A helical minibinder against a Mycobacteriales cupin

The target is a cupin domain protein from Mycobacteriales, annotated as an (S)-ureidoglycine aminohydrolase. Its site centres on a strand and the proline-containing, partly acidic loop that follows it.

Target sequence: MTTSTSTSTAVISDARAIELEDWGPLPEATAEPMATAGKKLWTGDGVLEVGLWKCAPGPSRWVFETNESITVLEGRMTVSEEGGQTYDINAGDSAVFAKGWTGTWDIHETILKVYTVF

Starting binder, 93 residues: NEEDLKRIKTYIKYLKFLVKELKEILEKAEKGEATERDRRMAIKYAFASGLILIWYKEAMEKSKDKELYLKGLEEVKNLVEEIEDLVIEVLKQ

Here is the predicted structure of the unmutated complex.
């Protein structure tokens, strides 16, 4: 097991200053390669995880296998639910993608987000 | 030109990243420690590598420096083939 479970409080201060790890090309990209970077900041039991994620512009298609809550710190994107609504998500916005959510993300400006998988 | 060289190096870098990730997944699988998520990621990496090859060829078609892409094409194809082989090995476990 390379990831440890934490029971202590984790605080994300000055998230924009946190050094990110290269996480390679986004597998969900649909038109061009999209670089990603990130850092796991807290892990819990099962799928529980909090971290930072950065992703270059471009379109991608998603099928969420877990619930994921995000808060966007930088950038902007348009997300479109399959058979449903389209939302513009900008810096300062939060969204929840429930397990099973299917749709597209169209990143217009490099996204930096705090994410929680639960 | 400089843009074409940067793109070629980036695509190769991405494919090498996927090879590295798949070797780590295969190691887990050989120990009986791979999860269903690991297997789904391996399959996603196979599709992603195929798309990267397609996008490489599209960039070559559009470029005035097609020779630069042709020089890199063998390496790109070999990396994609390696990725496909690694995914097959992961799924056999």
């Amino acid at each position: 097991m390379t990831t440890s479970t934490s029971t202590s409080t984790a605080v994300i201060s000055d998230a924009r200053a946190i050094e990110l790890e290269d996480w390679g090309p986004l597998p969900e990209a649909t038109a061009e390669p999209m670089a990603t970077a990130g850092k796991k900041l807290w892990t819990g039991d099962g799928v529980l995880e909090v971290g930072l994620w950065k992703c270059a512009p471009g379109p991608s298609r998603w099928v969420f296998e877990t619930n994921e809550s995000i808060t966007v710190l930088e950038g902007r994107m348009t997300v479109s639910e399959e058979g449903g609504q389209t939302y513009d998500i900008n810096a300062g916005d939060s969204a929840v993608f429930a397990k099973g959510w299917t749709g597209t993300w169209d990143i217009h400006e490099t996204i930096l987000k705090v994410y929680t998988v639960f | 030109n400089e843009e074409d060289l940067k793109r070629i190096k980036t695509y190769i870098k991405y494919l090498k990243f996927l090879v590295k990730e798949l070797k780590e997944i295969l190691e887990k699988a050989e120990k009986g420690e791979a999860t269903e998520r690991d297997r789904r990621m391996a399959i996603k990496y196979a599709f992603a590598s195929g798309l990267i090859l397609i996008w490489y060829k599209e960039a070559m078609e559009k470029s005035k420096d097609k020779e630069l892409y042709l020089k890199g094409l063998e390496e790109v194809k070999n990396l994609v083939e390696e990725i496909e082989d690694l995914v097959i090995e992961v799924l056999k476990q």

The binder's first helix lay along target residues Asp22 to Pro25 and reached Pro33 and Ala35. Its second helix covered the target's loop from Pro27 to Pro33 and reached Glu65. Each mutant of the binder was compared with the reference, the best design up to that point. All structures and changes in binding described here were predicted, and none was measured.

The first mutant changed phenylalanine 17 to tyrosine, lysine 44 to serine and leucine 51 to tyrosine. Phe17 had rested on the target's Trp23, Gly24 and Pro25, Lys44 had formed a salt bridge with Glu28, and Leu51 had grazed Ala29. It ranked lower. Tyr17 hydrogen-bonded to the target's Trp23 backbone but left Pro25, and Tyr51 found no stable partner. The salt bridges from binder positions 44 and 13 both disappeared, probably outweighing the new bond.

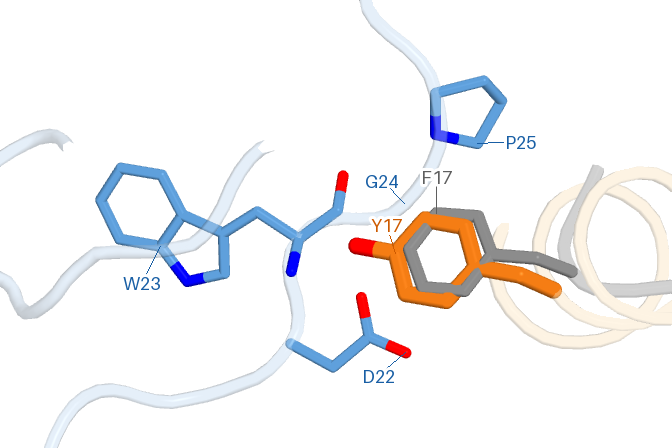
Phenylalanine 17 to tyrosine beside target Asp22 to Pro25, with the old side chain gray, the new one orange and the target's residues blue. Dashes in these pictures mark polar contacts in a single prediction; the text counts only contacts that most of the models share.

The second mutant took lysine 13 to alanine, tyrosine 14 to valine and phenylalanine 17 to alanine. Lys13 had paired with the target's Asp22, Tyr14 had covered Pro25, Pro33 and Ala35, and Phe17 the strand. This was predicted to be strongly deleterious, and the binder could not be placed reliably. Aromatic rings stack well against prolines and exposed backbone, and these small replacements presumably left too little surface.

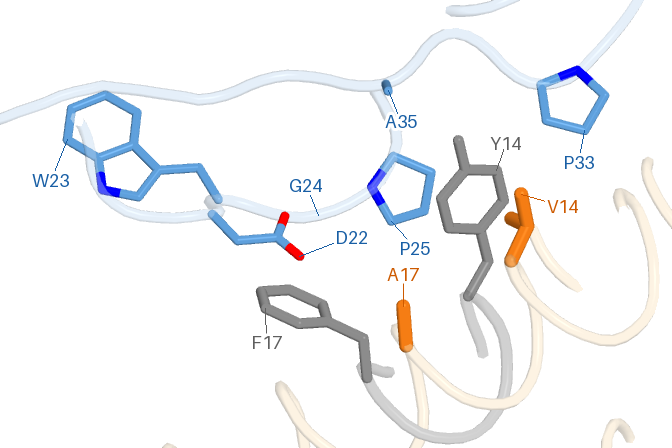
Tyrosine 14 to valine and phenylalanine 17 to alanine, with target Asp22 to Pro25, Pro33 and Ala35.

Next came phenylalanine 17 to methionine, arginine 40 to asparagine and leucine 51 to isoleucine, altering the ring on the target's strand, a salt bridge to Glu65 and the light touch on Ala29. The mutant was a much poorer predicted binder, with no trustworthy docking geometry. Methionine lacks a flat face and asparagine a charge, and either loss may have mattered.

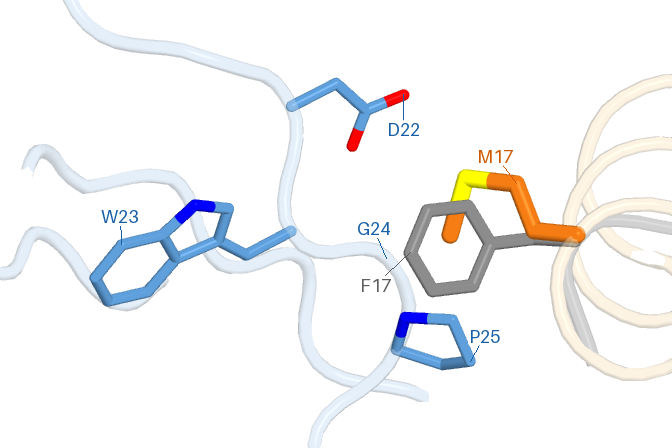
Phenylalanine 17 to methionine, laid onto the reference pose, with target Asp22 to Pro25.

Tyrosine 11 to arginine was combined with tyrosine 14 to threonine and methionine 41 to glutamine. Both tyrosines had leaned on the target's Pro33, while Met41 had brushed Pro27. The combination ranked far lower, and its position on the target was uncertain. Polar side chains were likely poor substitutes for rings around a proline.

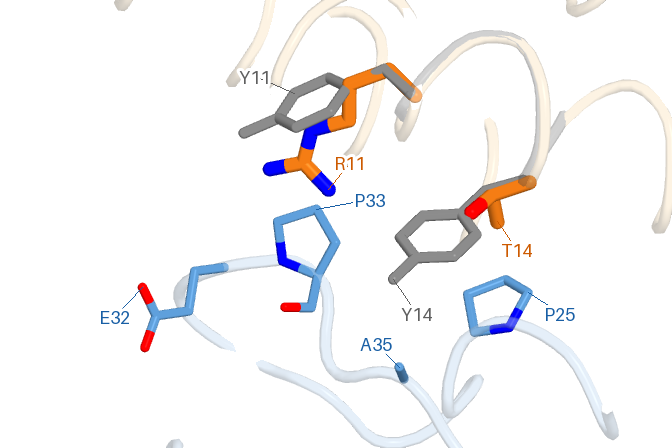
Tyrosine 14 to threonine and tyrosine 11 to arginine, laid onto the reference pose, with target Pro25, Glu32, Pro33 and Ala35.

The fifth mutant carried leucine 18 to lysine, arginine 40 to methionine and leucine 51 to tyrosine. The old residues had met the target's Pro25, Glu65 and, marginally, Ala29. Predicted binding was much poorer, and no dependable complex emerged. A charge introduced at a nonpolar contact and a charge removed opposite a glutamate were both plausible causes.

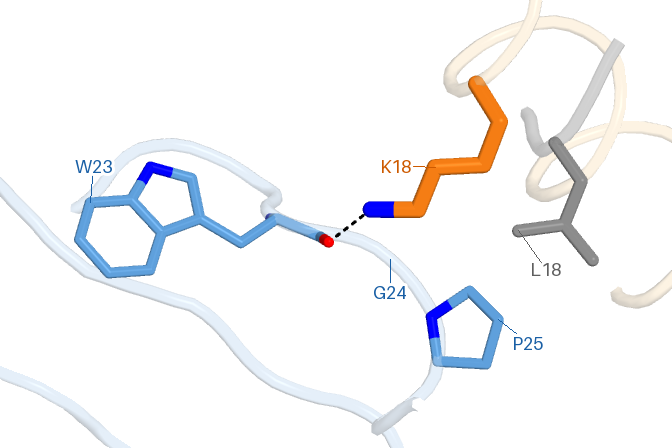
Leucine 18 to lysine, with target Trp23, Gly24 and Pro25.

Tyrosine 14 to isoleucine, arginine 40 to asparagine and tyrosine 45 to asparagine followed. Tyr14 had spanned the target's Pro25 and Pro33, Arg40 had held Glu65, and Tyr45 had lain on Pro27. These mutations were predicted to be severely deleterious, leaving the binding mode unresolved. Weakening contacts on both helices at once may have left too little to orient the binder.

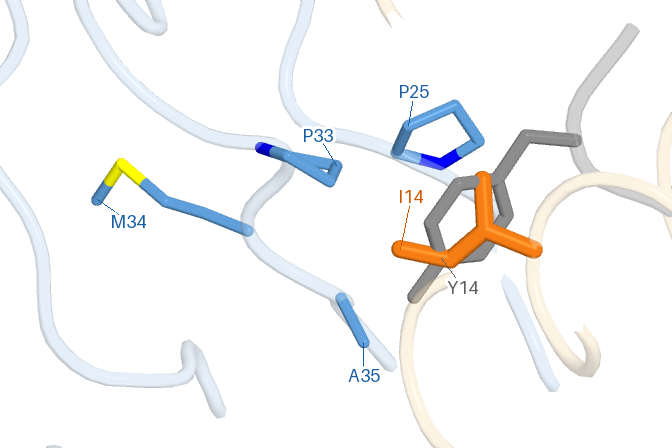
Tyrosine 14 to isoleucine, with target Pro25 and Pro33 to Ala35.

Another mutant joined phenylalanine 17 to tyrosine with lysine 44 to asparagine and tryptophan 55 to histidine. Phe17 had covered the target's strand and Lys44 had paired with Glu28. Trp55 had stretched from Ala29 to Pro33, hydrogen-bonding to the Ala31 backbone. The mutant ranked much lower. His55 kept that bond but packed only on the target's Glu32 and Pro33, Asn44 settled on Pro27, and Tyr17 again bonded to Trp23. The binder's Met41 and Leu51 moved against the loop, apparently without making up for the lost indole and charge.

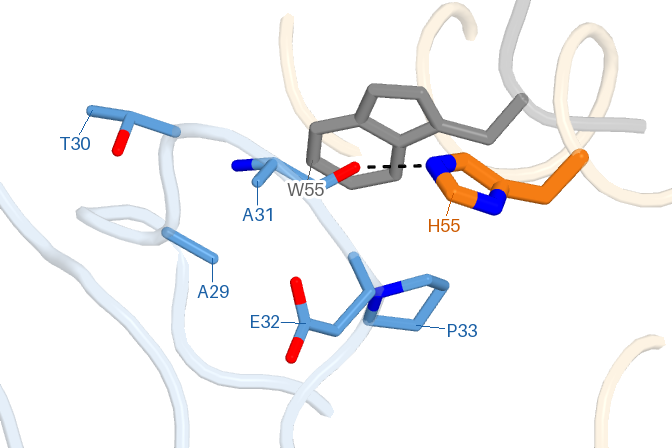
Tryptophan 55 to histidine, with target Ala29 to Pro33.

The eighth mutant made tyrosine 11 to valine, alanine 48 to glycine and tryptophan 55 to tyrosine, at residues that had touched the target's Pro33, Pro27 and the Ala29 to Pro33 stretch, respectively. It was a far poorer predicted binder. Val11 and Gly48 fell out of contact, and Tyr55 reached only the target's Glu32 and Pro33, without the backbone bond. Thinner packing was the likely cost, and glycine may also have loosened the helix.

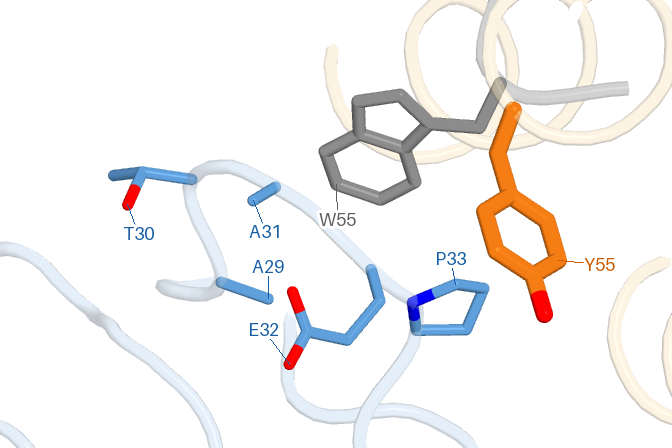
Tryptophan 55 to tyrosine, with target Ala29 to Pro33.

Lysine 13 to asparagine, tyrosine 14 to phenylalanine and tyrosine 45 to methionine came next, at the contacts with the target's Asp22, its Pro25, Pro33 and Ala35 patch, and Pro27. The mutant fell far below the reference. Phe14 retained the tyrosine's partners, but Asn13 and Met45 held nothing consistently, and the binder's Arg40 stopped packing against the target's Glu65. Those losses seemed the likelier explanation, although a role for the Tyr14 hydroxyl was not excluded.

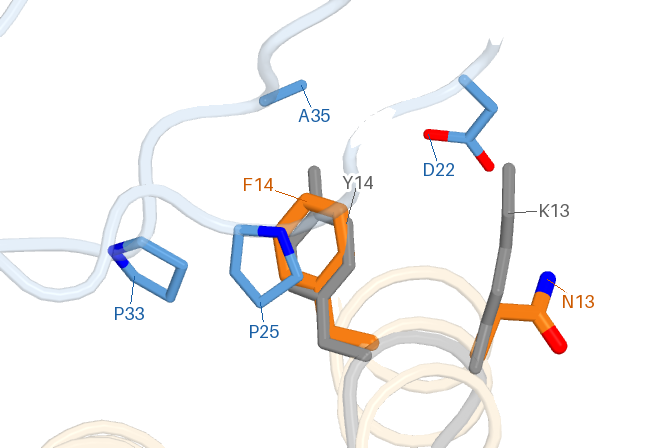
Tyrosine 14 to phenylalanine and lysine 13 to asparagine, with target Asp22, Pro25, Pro33 and Ala35.

The tenth mutant changed arginine 40 to tyrosine, lysine 44 to proline and tryptophan 55 to isoleucine, replacing the partners of the target's Glu65, Glu28 and Ala29 to Pro33. The effect was predicted to be strongly deleterious. Both salt bridges went, and Ile55 covered only the target's Glu32 and Pro33. A new hydrogen bond from the binder's Tyr11 to the target's Glu32 evidently could not compensate, and a proline within the helix probably added strain.

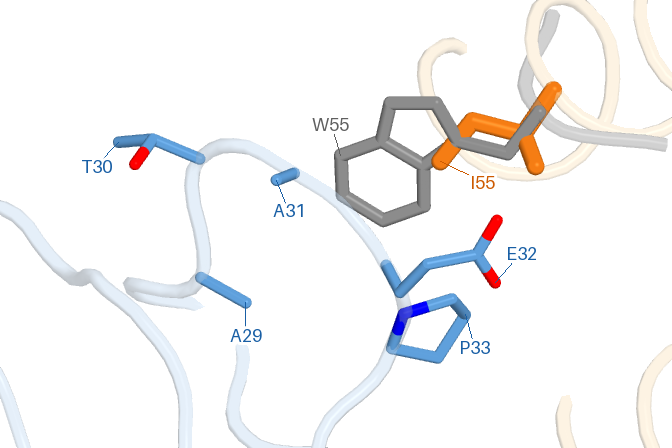
Tryptophan 55 to isoleucine, with target Ala29 to Pro33.

Lysine 13 to arginine was tried with phenylalanine 17 to alanine and leucine 51 to isoleucine. The originals had bridged to the target's Asp22, covered Trp23 to Pro25 and skimmed Ala29. This mutant ranked much lower. Arg13 preserved the salt bridge and Ile51 gave up only a marginal contact, whereas Ala17 hardly reached the strand, making the missing ring the main suspect.

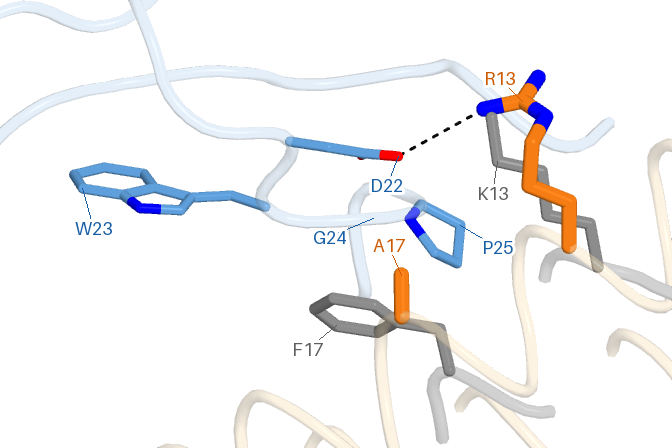
Phenylalanine 17 to alanine and lysine 13 to arginine, with target Asp22 to Pro25.

The twelfth mutant had tyrosine 11 to phenylalanine, tyrosine 14 to tryptophan and phenylalanine 17 to tryptophan, exchanging the rings over the target's Trp23 to Pro25, Pro33 and Ala35. It was a much poorer predicted binder. Phe11 stayed on the target's Pro33 and Trp14 added Gly24, while Trp17 slipped off Pro25 and the binder's Trp55 left Thr30. The contacts hardly explained so large a drop, though neighbouring indoles may have crowded each other.

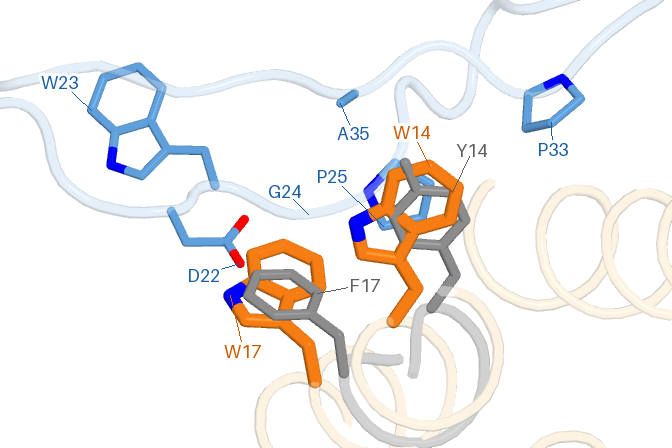
Tyrosine 14 to tryptophan and phenylalanine 17 to tryptophan, with target Asp22 to Pro25, Pro33 and Ala35.

Phenylalanine 47 to asparagine, leucine 51 to arginine and alanine 59 to leucine followed. Of the old residues, only Leu51 had met the target, faintly at Ala29. The set was predicted to be beneficial, and this mutant became the reference, carrying all three forward. Arg51 hydrogen-bonded to the backbone of the target's Pro27 and Ala29, while Asn47 and Leu59 made no lasting contact. A long hydrogen-bond donor suits exposed loop carbonyls, as tyrosine and isoleucine here apparently had not, but the arginine was never tested alone.

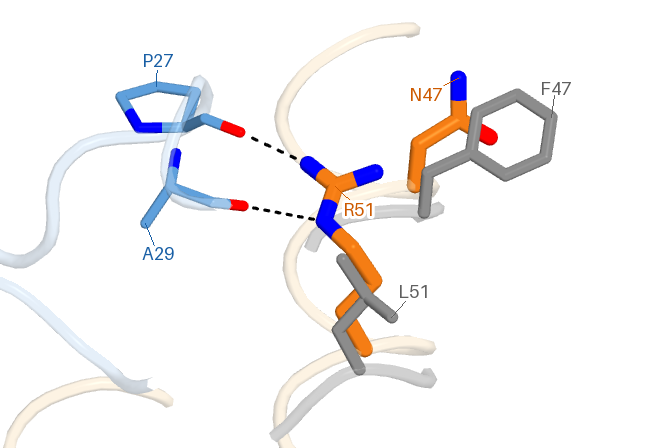
Leucine 51 to arginine and phenylalanine 47 to asparagine, with target Pro27 and Ala29.

Onto this reference went leucine 18 to isoleucine, glutamate 21 to alanine and isoleucine 52 to methionine. Leu18 and Ile52 had both touched the target's Pro25 there, and Glu21 had had no regular partner. The result was a better predicted binder and became the reference, with all three retained. Ile18 stayed on Pro25, Ala21 and Met52 sat out of contact, and the binder's Arg37 gained a salt bridge to the target's Glu49. Removing a negative charge facing an acidic site may have helped, but the contacts did not single out a cause.

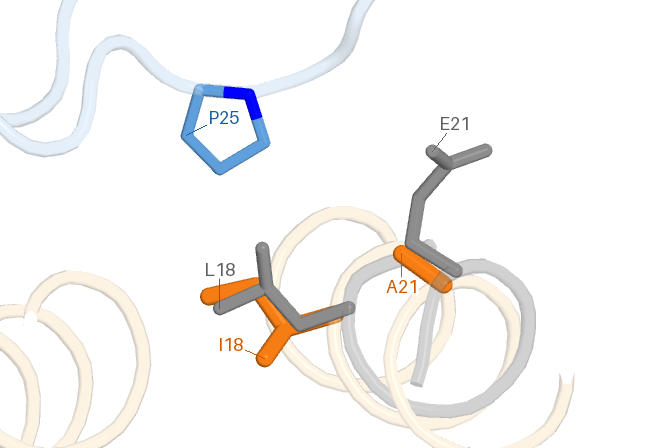
Leucine 18 to isoleucine and glutamate 21 to alanine, with target Pro25.

The next mutant introduced phenylalanine 17 to tyrosine, isoleucine 18 to glutamate and lysine 44 to histidine. Phe17 had by then covered the target's Asp22 to Pro25, Ile18 had sat on Pro25, and Lys44 had paired with Glu28. It ranked far lower. Tyr17 once more bonded to the target's Trp23 backbone and Glu18 remained on Pro25, but the salt bridges to Glu28 and Glu49 vanished. Those losses and a carboxylate against proline were probably costly. Since Tyr17 always came with loss of Lys44, its own effect remained unknown.

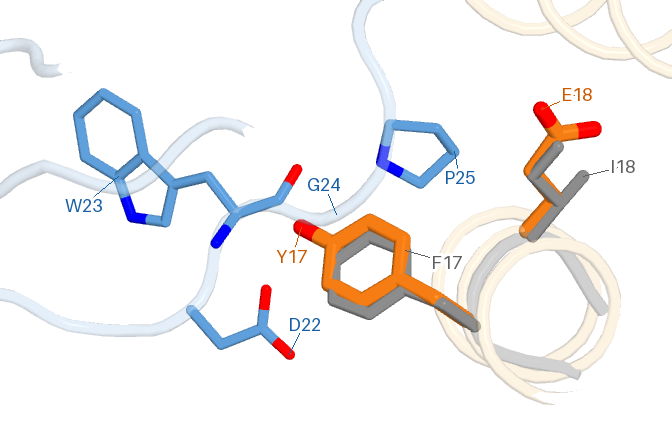
Phenylalanine 17 to tyrosine and isoleucine 18 to glutamate, with target Asp22 to Pro25.

Arginine 40 to tyrosine, lysine 44 to tyrosine and tryptophan 55 to arginine again replaced the partners of the target's Glu65, Glu28 and Ala29 to Pro33. They were predicted to be strongly deleterious. Tyr40 rested on the target's Glu65 and Tyr44 on Pro27, while Arg55 formed a salt bridge with Glu32 but abandoned the rest of the loop. That new pair seemingly could not replace the indole's coverage and the bridges to the target's Glu28, Glu49 and Glu65.

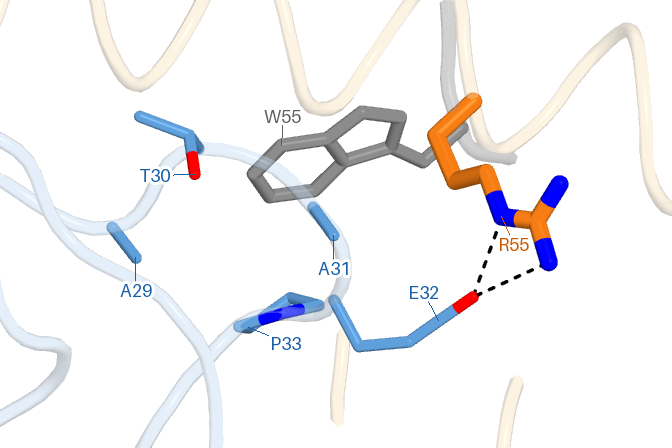
Tryptophan 55 to arginine, with target Ala29 to Pro33.

The best design was therefore the fourteenth mutant, which differed from the start by Ile18, Ala21, Asn47, Arg51, Met52 and Leu59. It was a far better predicted binder than the starting design, with a confidently modelled interface.

Final binder: NEEDLKRIKTYIKYLKFIVKALKEILEKAEKGEATERDRRMAIKYANASGRMLIWYKELMEKSKDKELYLKGLEEVKNLVEEIEDLVIEVLKQ

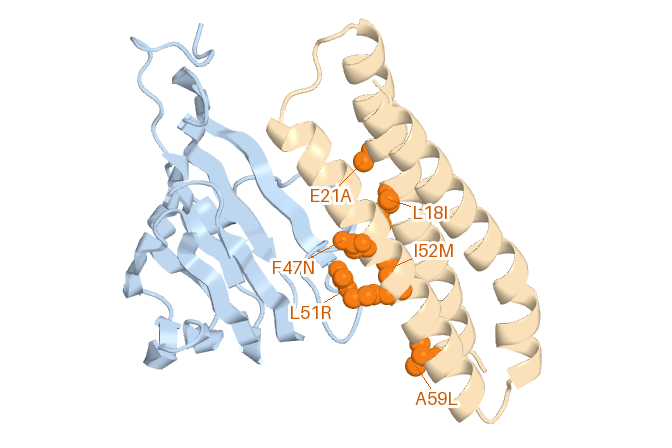
The final complex, with the target pale blue, the binder pale orange and the side chains that differ from the start as orange spheres.

For this target, the predictions favored nonpolar cover for its prolines and strand: the binder's Tyr11 and Tyr14 at Pro33, Tyr14 and an aliphatic residue 18 at Pro25, Phe17 along Asp22 to Pro25, and Tyr45 and Ala48 at Pro27. No replacement matched the reach of the binder's Trp55 across the target's Ala29 to Pro33.

Around that core they favored long, positive side chains: the binder's Arg51 for the target's loop backbone, Arg40 for Glu65, Lys44 for Glu28, and Arg37 for Glu49, despite the target's Lys40 nearby. The starting bridge from the binder's Lys13 to the target's Asp22 did not feature in the final interface. The predictions disfavored shrinking the aromatic residues, enlarging binder positions 14 and 17 together, placing a charge at 18, and neutralizing 40 or 44. Because mutations always came in groups, these preferences are inferences from combinations.